User: The target is retinol-binding protein 2, with this sequence: MTRDQNGTWEMESNENFEGYMKALDIDFATRKIAVRLTQTKVIDQDGDNFKTKTTSTFRNYDVDFTVGVEFDEYTKSLDNRHVKALVTWEGDVLVCVQKGEKENRGWKQWIEGDKLYLELTCGDQVCRQVFKKK

The starting minibinder is: SNYFETEEDKKTRKRYKKIIKKLTKLIKRLRKEGKISKDFFRLLKIILDLANDEENVGHIKELMSIFRSVIQEHLKDHPDVLQQLLDILNQ

The predicted pose of the binder on its target:
């Protein structure tokens, strides 16, 4: 396992993204469009400082954070909510808790070999995404 | 759903079906002429196919609203292409 997540990562699989989006109250049309599209994730990491860009033809989402420093996050183009987000390391796994209206919201992101794994959680829904390094 | 569909609802559905057909033909032509990218064509085709699916008849207005928003965003710098698509949407 490594803490170095730098790279350009292309989506290879996307399990239960519909369920995760539904838990976030994302509208039917957006969900049906988004599940059909491949996402690209660009991570620019310097130690505990992250600049991330997630892109598709449909919508983009950018978020910057420092591990251990709580920040105000606006989930623009996803569910458009304001949350208090805190990212920490659990071993080599990057773990985020997003405090706000939705219970049990957060994510886990880690490296295994040449793949990046992302687990998105909201309520009882878990979305599992796998990206391959470009 | 058929129990509550009015004559006005039927007329609206038929109007959108004609619009979707015209838009599908236009984006195929625009792609062949290289005026829109392959990836953008694919996005537009996904939206139109979803809107054309009988299972999604209750969502046609939402899907077509997204189509409008997407073309306005992506074609800001190509007003002639954008206007061709908007002319059909506004029929």
């Amino acid at each position: 396992m490594t803490r170095d997540q730098n790279g350009t990562w292309e989506m290879e699989s996307n399990e239960n993204f519909e369920g995760y989006m539904k838990a976030l109250d994302i509208d039917f049309a957006t969900r049906k469009i988004a599940v059909r599209l491949t996402q690209t994730k660009v991570i620019d990491q310097d130690g505990d400082n992250f600049k991330t860009k997630t892109t598709s033809t449909f919508r983009n989402y950018d978020v910057d954070f420092t591990v251990g420093v709580e920040f105000d996050e606006y989930t623009k183009s996803l569910d458009n909510r304001h949350v208090k987000a805190l990212v920490t390391w659990e071993g080599d796994v990057l773990v985020c808790v997003q405090k706000g209206e939705k219970e049990n919201r957060g994510w886990k992101q880690w490296i295994e070999g040449d793949k990046l794994y992302l687990e998105l959680t909201c309520g009882d829904q878990v979305c599992r995404q796998v990206f391959k390094k470009k | 759903s058929n129990y509550f569909e009015t004559e006005e609802d039927k007329k609206t559905r038929k109007r959108y079906k004609k619009i979707i057909k015209k838009l599908t033909k236009l984006i195929k032509r625009l792609r062949k002429e290289g005026k829109i990218s392959k990836d953008f064509f694919r996005l537009l085709k996904i939206i139109l196919d979803l809107a054309n699916d009988e299972e999604n008849v209750g969502h046609i207005k939402e899907l077509m609203s997204i189509f409008r928003s997407v073309i306005q965003e992506h074609l800001k710098d190509h007003p002639d292409v954008l206007q061709q698509l908007l002319d059909i949407l506004n029929q």

All structures and effects discussed here are predictions, so real binding may differ. What does the binder mutation I47L do?

Model: I47L is predicted to impair binding severely. In the binder's second helix, I47 rests against the target's I33. The mutant cannot be placed reliably on the target, so there are no new contacts to explain the loss. The starting design is kept.

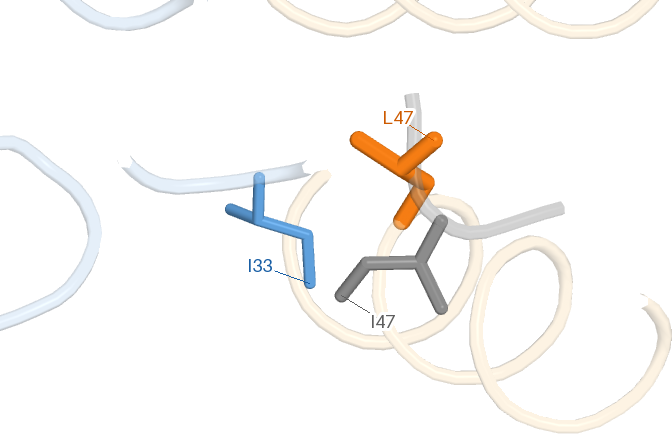
I47L beside the target's I33, with the old side chain in gray, the new one in orange and target residues in blue. In every panel, a dashed line is a polar contact in that particular model; the description keeps to bonds found in a majority of the models.

User: What about E62G?

Model: E62G is expected to help. In the binder's third helix, E62 touches the target's D27 and A29, putting two negative charges close together. Glycine makes no lasting contact, but removing the repulsion probably outweighs the lost packing. This becomes the best design so far.

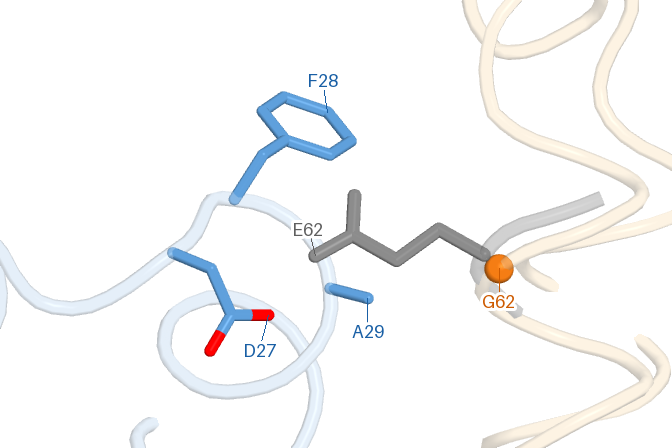
E62G with the target's D27, F28 and A29.

User: What happens on adding L63F+K76A?

Model: Predicted binding is improved, and both mutations are carried forward. In the third helix, L63 touches the target's A29 and I33, while phenylalanine also reaches F28 and K32. Binder I66 gains contact with target T30, though binder R42 loses a hydrogen bond to the target's R36 backbone. Loop position 76 has no stable contact either way. The broader nonpolar coverage is a plausible cause, but this mutant alone cannot separate the two mutations.

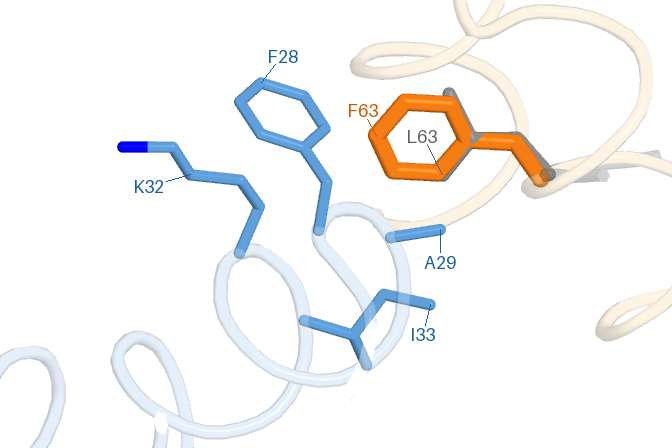
L63F with the target's F28, A29, K32 and I33.

User: How does R42H fare?

Model: Predicted binding is essentially unchanged. Neither arginine nor histidine at this second-helix position holds a consistent contact with the target here. R42 stays.

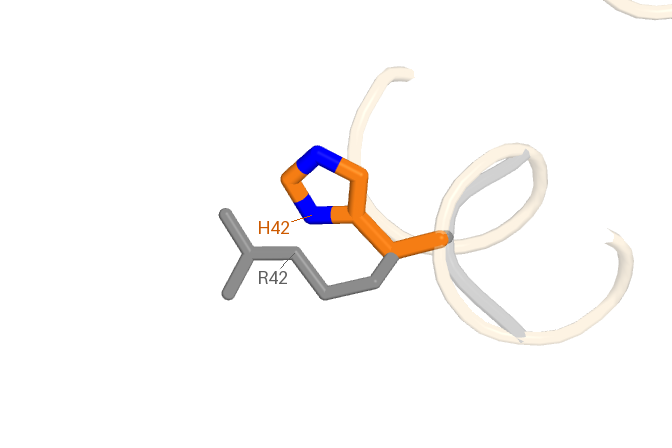
R42H, with no target residue near enough to be drawn.

User: And F63Y?

Model: F63Y brings a large predicted loss. Tyrosine still meets the target's F28, A29 and I33 but no longer K32. Binder N56 also loses contact with target F28, and binder I66 with target T30. The added hydroxyl may fit poorly in this largely nonpolar patch and shift its neighbors.

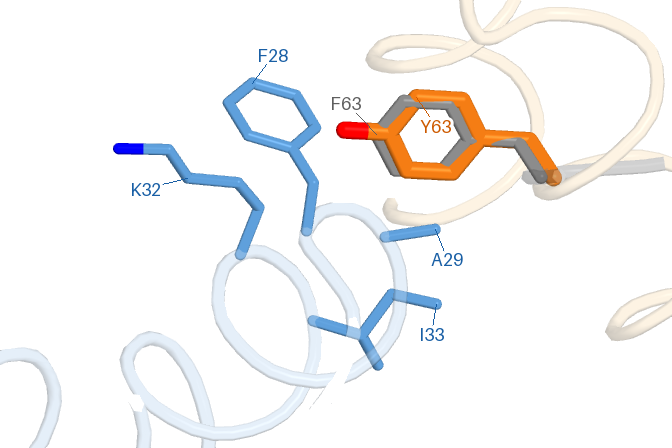
F63Y beside target residues F28, A29, K32 and I33.

User: What does F63L do?

Model: It is expected to hurt. Leucine keeps the target's A29 but gives up F28, K32 and I33, and binder I66 loses target T30. Because this restores the original residue while retaining A76, it shows that phenylalanine itself contributes to predicted binding.

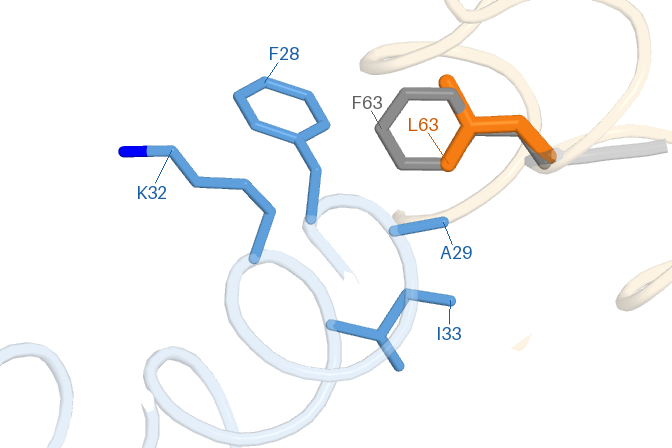
F63L with the target's F28, A29, K32 and I33.

User: How about L43R?

Model: L43R is predicted to be very harmful. From the second helix, L43 lies against the target's loop residues T57 and F58. Arginine keeps both contacts and forms a hydrogen bond to the T57 backbone, but binder H74 loses its own bond to that backbone. A charged group is probably a poor replacement for leucine beside the aromatic ring of F58.

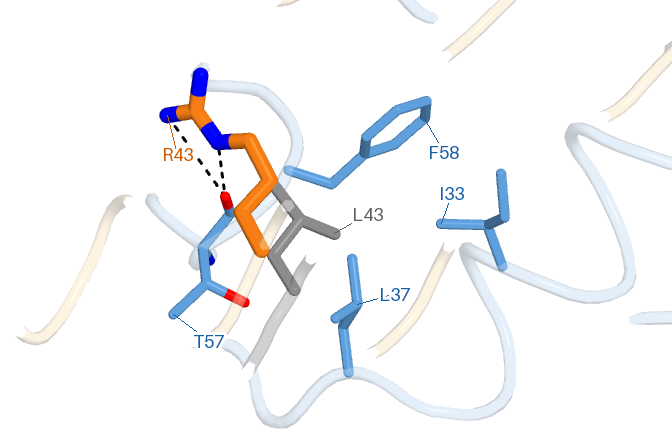
L43R with the target's I33, L37, T57 and F58.

User: What is the effect of H59F?

Model: It is predicted to be harmless, with no clear gain. Either ring at this binder loop position sits against the target's F28. Binder R42 regains its hydrogen bond to the target's R36 backbone, without evident benefit. H59 is retained.

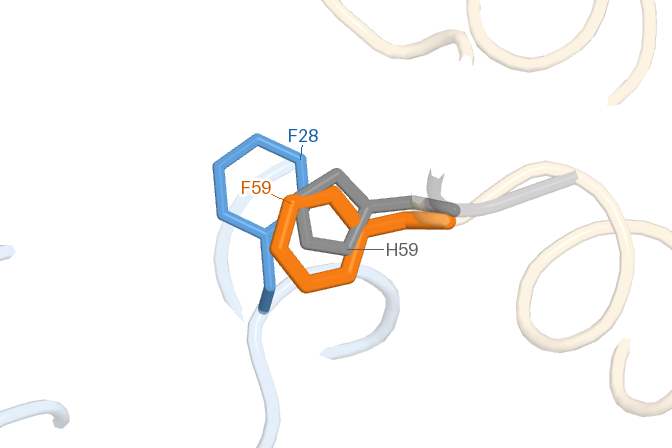
H59F next to the target's F28.

User: And L43V+H59M?

Model: Predicted binding is sharply reduced. Beforehand, L43 contacts the target's T57 and F58, and H59 its F28. The mutant has no dependable modelled placement, so its contacts offer no explanation, and neither mutation can be blamed individually.

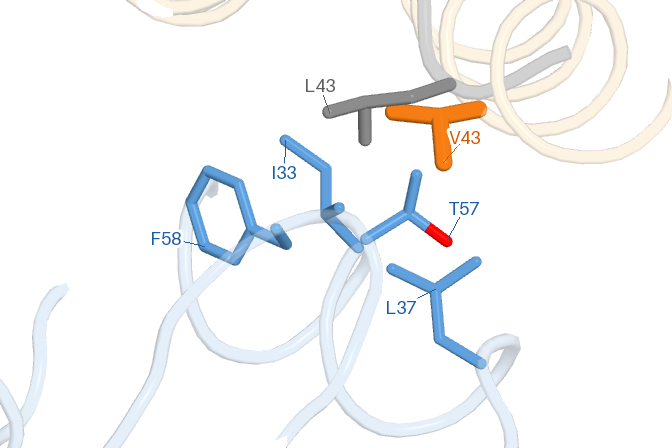
L43V with the target's I33, L37, T57 and F58.

User: What about L50A+F63M?

Model: The pair is expected to hurt greatly. In the second helix, L50 spans the target's K32, I33 and R36, whereas alanine only grazes R36. Methionine at 63 keeps the target's F28, A29 and K32 but loses I33. Binder N56 also loses target F28, while binder D39 settles against target T57. Thinner packing around I33 may be the cause, though each mutation's share is unknown.

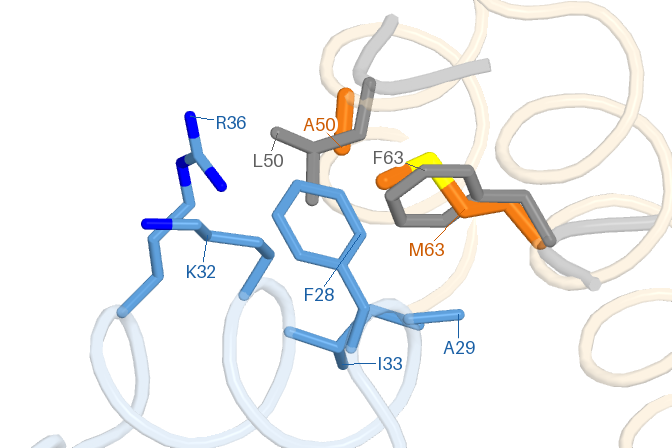
L50A+F63M with the target's F28, A29, K32, I33 and R36.

User: How does F63D fare?

Model: F63D is predicted to impair binding strongly. Of the target patch that phenylalanine covers, aspartate only brushes A29. Binder L50 loses target R36, and binder N56 loses target F28. A short, charged side chain probably leaves the nonpolar surface uncovered and is costly to shield from water.

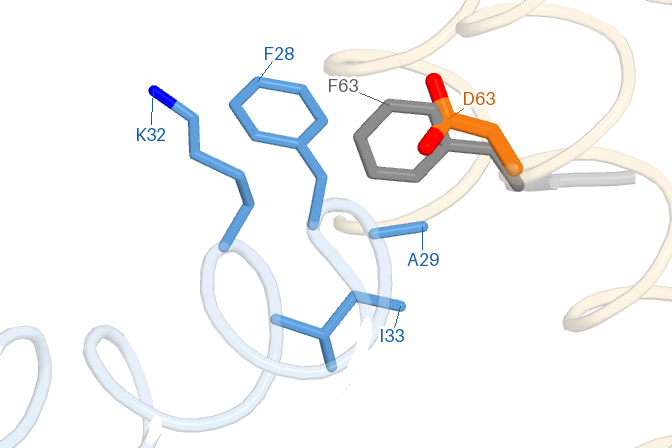
F63D beside the target's F28, A29, K32 and I33.

User: What does I47F do?

Model: It gives a large predicted loss. Phenylalanine keeps isoleucine's contact with the target's I33 and adds F58, while binder L43 gains target L37. These additions do not explain the result, though the ring may be too bulky for the space.

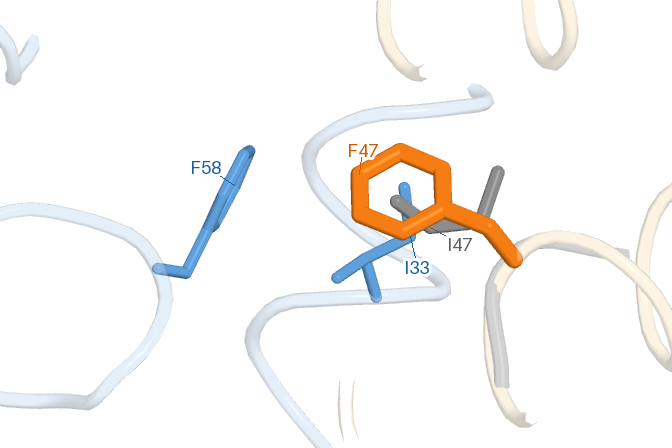
I47F with the target's I33 and F58.

User: And D39Q+L50I?

Model: Predicted binding is reduced. In the second helix, D39 only skims the target's T57, and glutamine meets it more fully. Isoleucine at 50 touches the target's K32, I33 and R36, just as leucine does. The contacts reveal neither the cause nor which mutation is responsible.

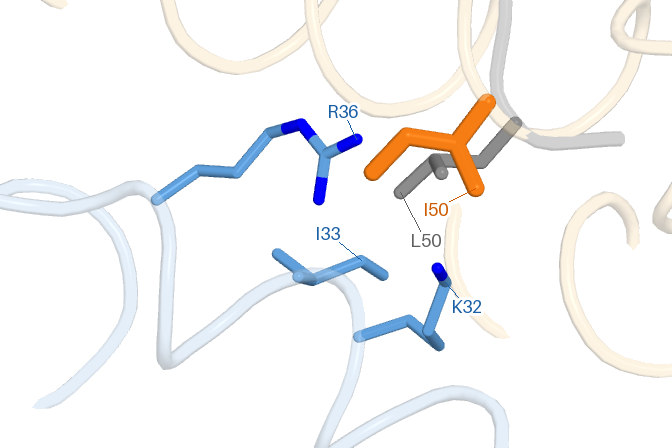
L50I with the target's K32, I33 and R36.

User: What does I47L do now that E62G+L63F+K76A is in place?

Model: It is again predicted to be very harmful. Here leucine touches the target's I33, as isoleucine does, so no lost contact accounts for it. Taken with I47F, this suggests that the position depends on isoleucine's particular shape, which branches close to the backbone.

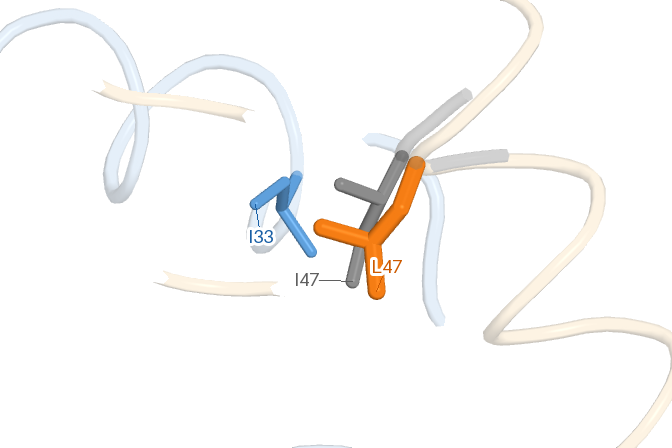
I47L next to the target's I33.

User: How about I66L?

Model: I66L is expected to hurt. From the third helix, I66 bridges the target's helical A29, T30 and I33 and its loop residue F58. Leucine retains only A29 and I33, so its different branching seems less suited to this spot.

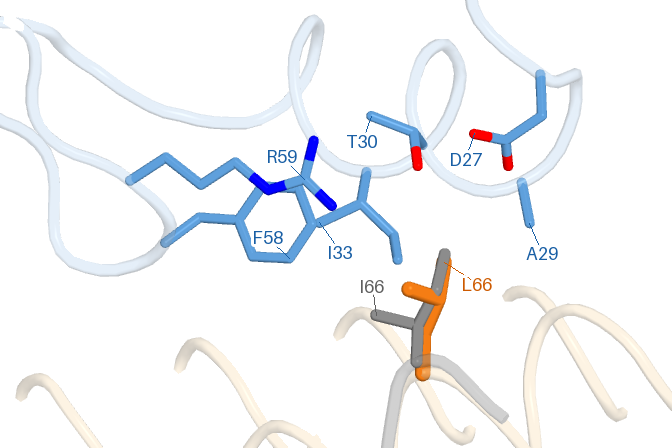
I66L with the target's D27, A29, T30, I33, F58 and R59.

User: What happens with L50V?

Model: Predicted binding is greatly reduced. Valine keeps the target's R36 but loses K32 and I33, and binder I66 loses target T30. It is probably too short to cover I33 and the hydrocarbon stem of K32 as leucine does.

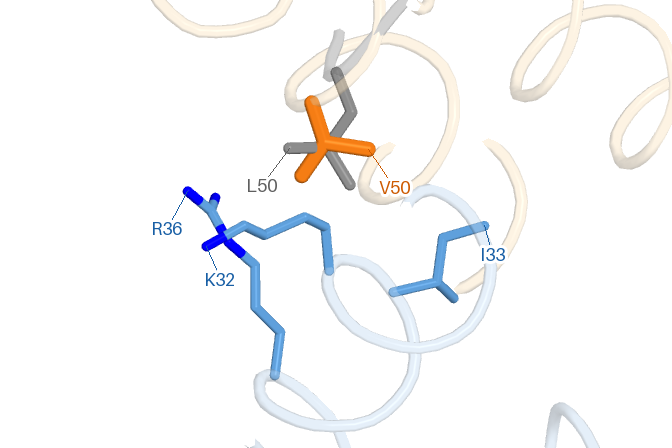
L50V beside the target's K32, I33 and R36.

User: And L43M?

Model: L43M is predicted to impair binding. Both side chains lie against the target's T57 and F58, so the contacts leave the loss unexplained. The more flexible methionine may cost more to hold in place.

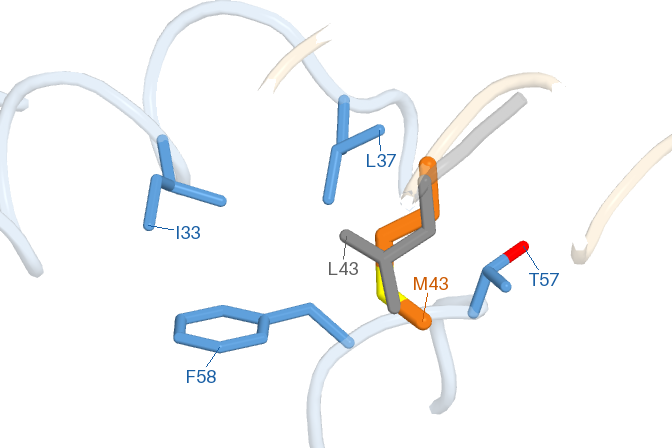
L43M with the target's I33, L37, T57 and F58.

User: What about I66T+E73D?

Model: Predicted binding is about unchanged, and the pair is not kept. Threonine holds on to the target's I33 and F58 while losing A29 and T30. Position 73, also in the binder's third helix, has no persistent contact before or after. Comparison with I66L hints that branching near the backbone or reaching F58 matters, although E73D could be masking a cost.

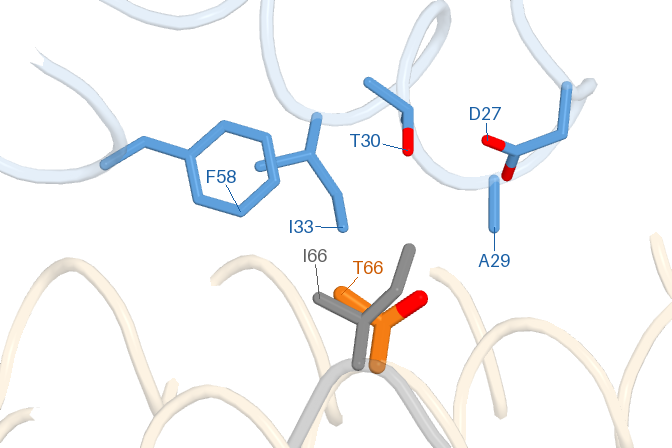
I66T with the target's D27, A29, T30, I33 and F58.

User: What does D39A do?

Model: D39A is predicted to improve binding and is carried forward. Aspartate and alanine both make only glancing contact with the target's T57, so the contacts do not explain the gain. Alanine may stabilize the binder's second helix or remove an awkward charge at the edge of the interface.

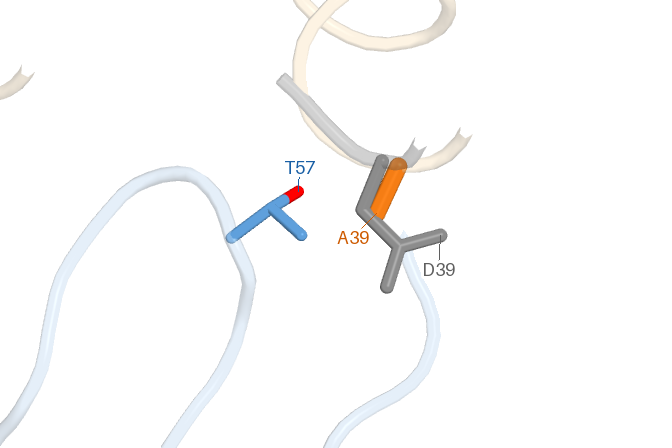
D39A near the target's T57.

User: Which design is best overall?

Model: The design with D39A+E62G+L63F+K76A, which shows a large predicted gain over the start and has a confidently modelled interface. Its sequence is: SNYFETEEDKKTRKRYKKIIKKLTKLIKRLRKEGKISKAFFRLLKIILDLANDEENVGHIKGFMSIFRSVIQEHLADHPDVLQQLLDILNQ

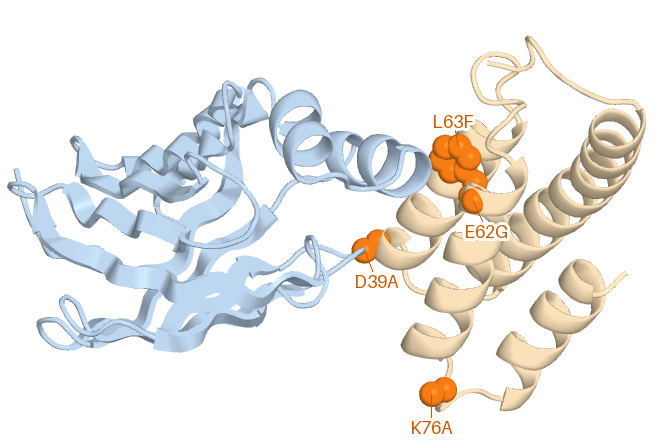
The final complex, with the target in pale blue, the binder in pale orange and side chains that differ from the start as orange spheres.

User: What does this target want from a binder?

Model: The predictions favor closely fitted nonpolar side chains over the target's helical stretch from F28 to R36 and its T57 and F58 loop. On the binder, they favor phenylalanine at 63 to cover target F28, A29, K32 and I33, isoleucine at 47 against target I33, leucine at 50 across target K32, I33 and R36, and leucine at 43 against the loop. Isoleucine at 66 links the two regions, and threonine is tolerated there alongside E73D.

Around this core, binder N56 and H59 touch target F28, with phenylalanine also acceptable at 59, and binder V70 meets target F58. Binder H74 and R42 form hydrogen bonds to the target's backbone at T57 and R36 respectively, though R42 appears replaceable. Small, uncharged residues are favored over the original acids at binder positions 39 and 62.

The predictions argue against a negative charge near the target's D27 and, on the binder, against arginine at 43, aspartate or tyrosine at 63, and a shorter side chain at 50. Nonpolar character alone is not enough, since even exchanging isoleucine for leucine at 47 or 66 is expected to hurt.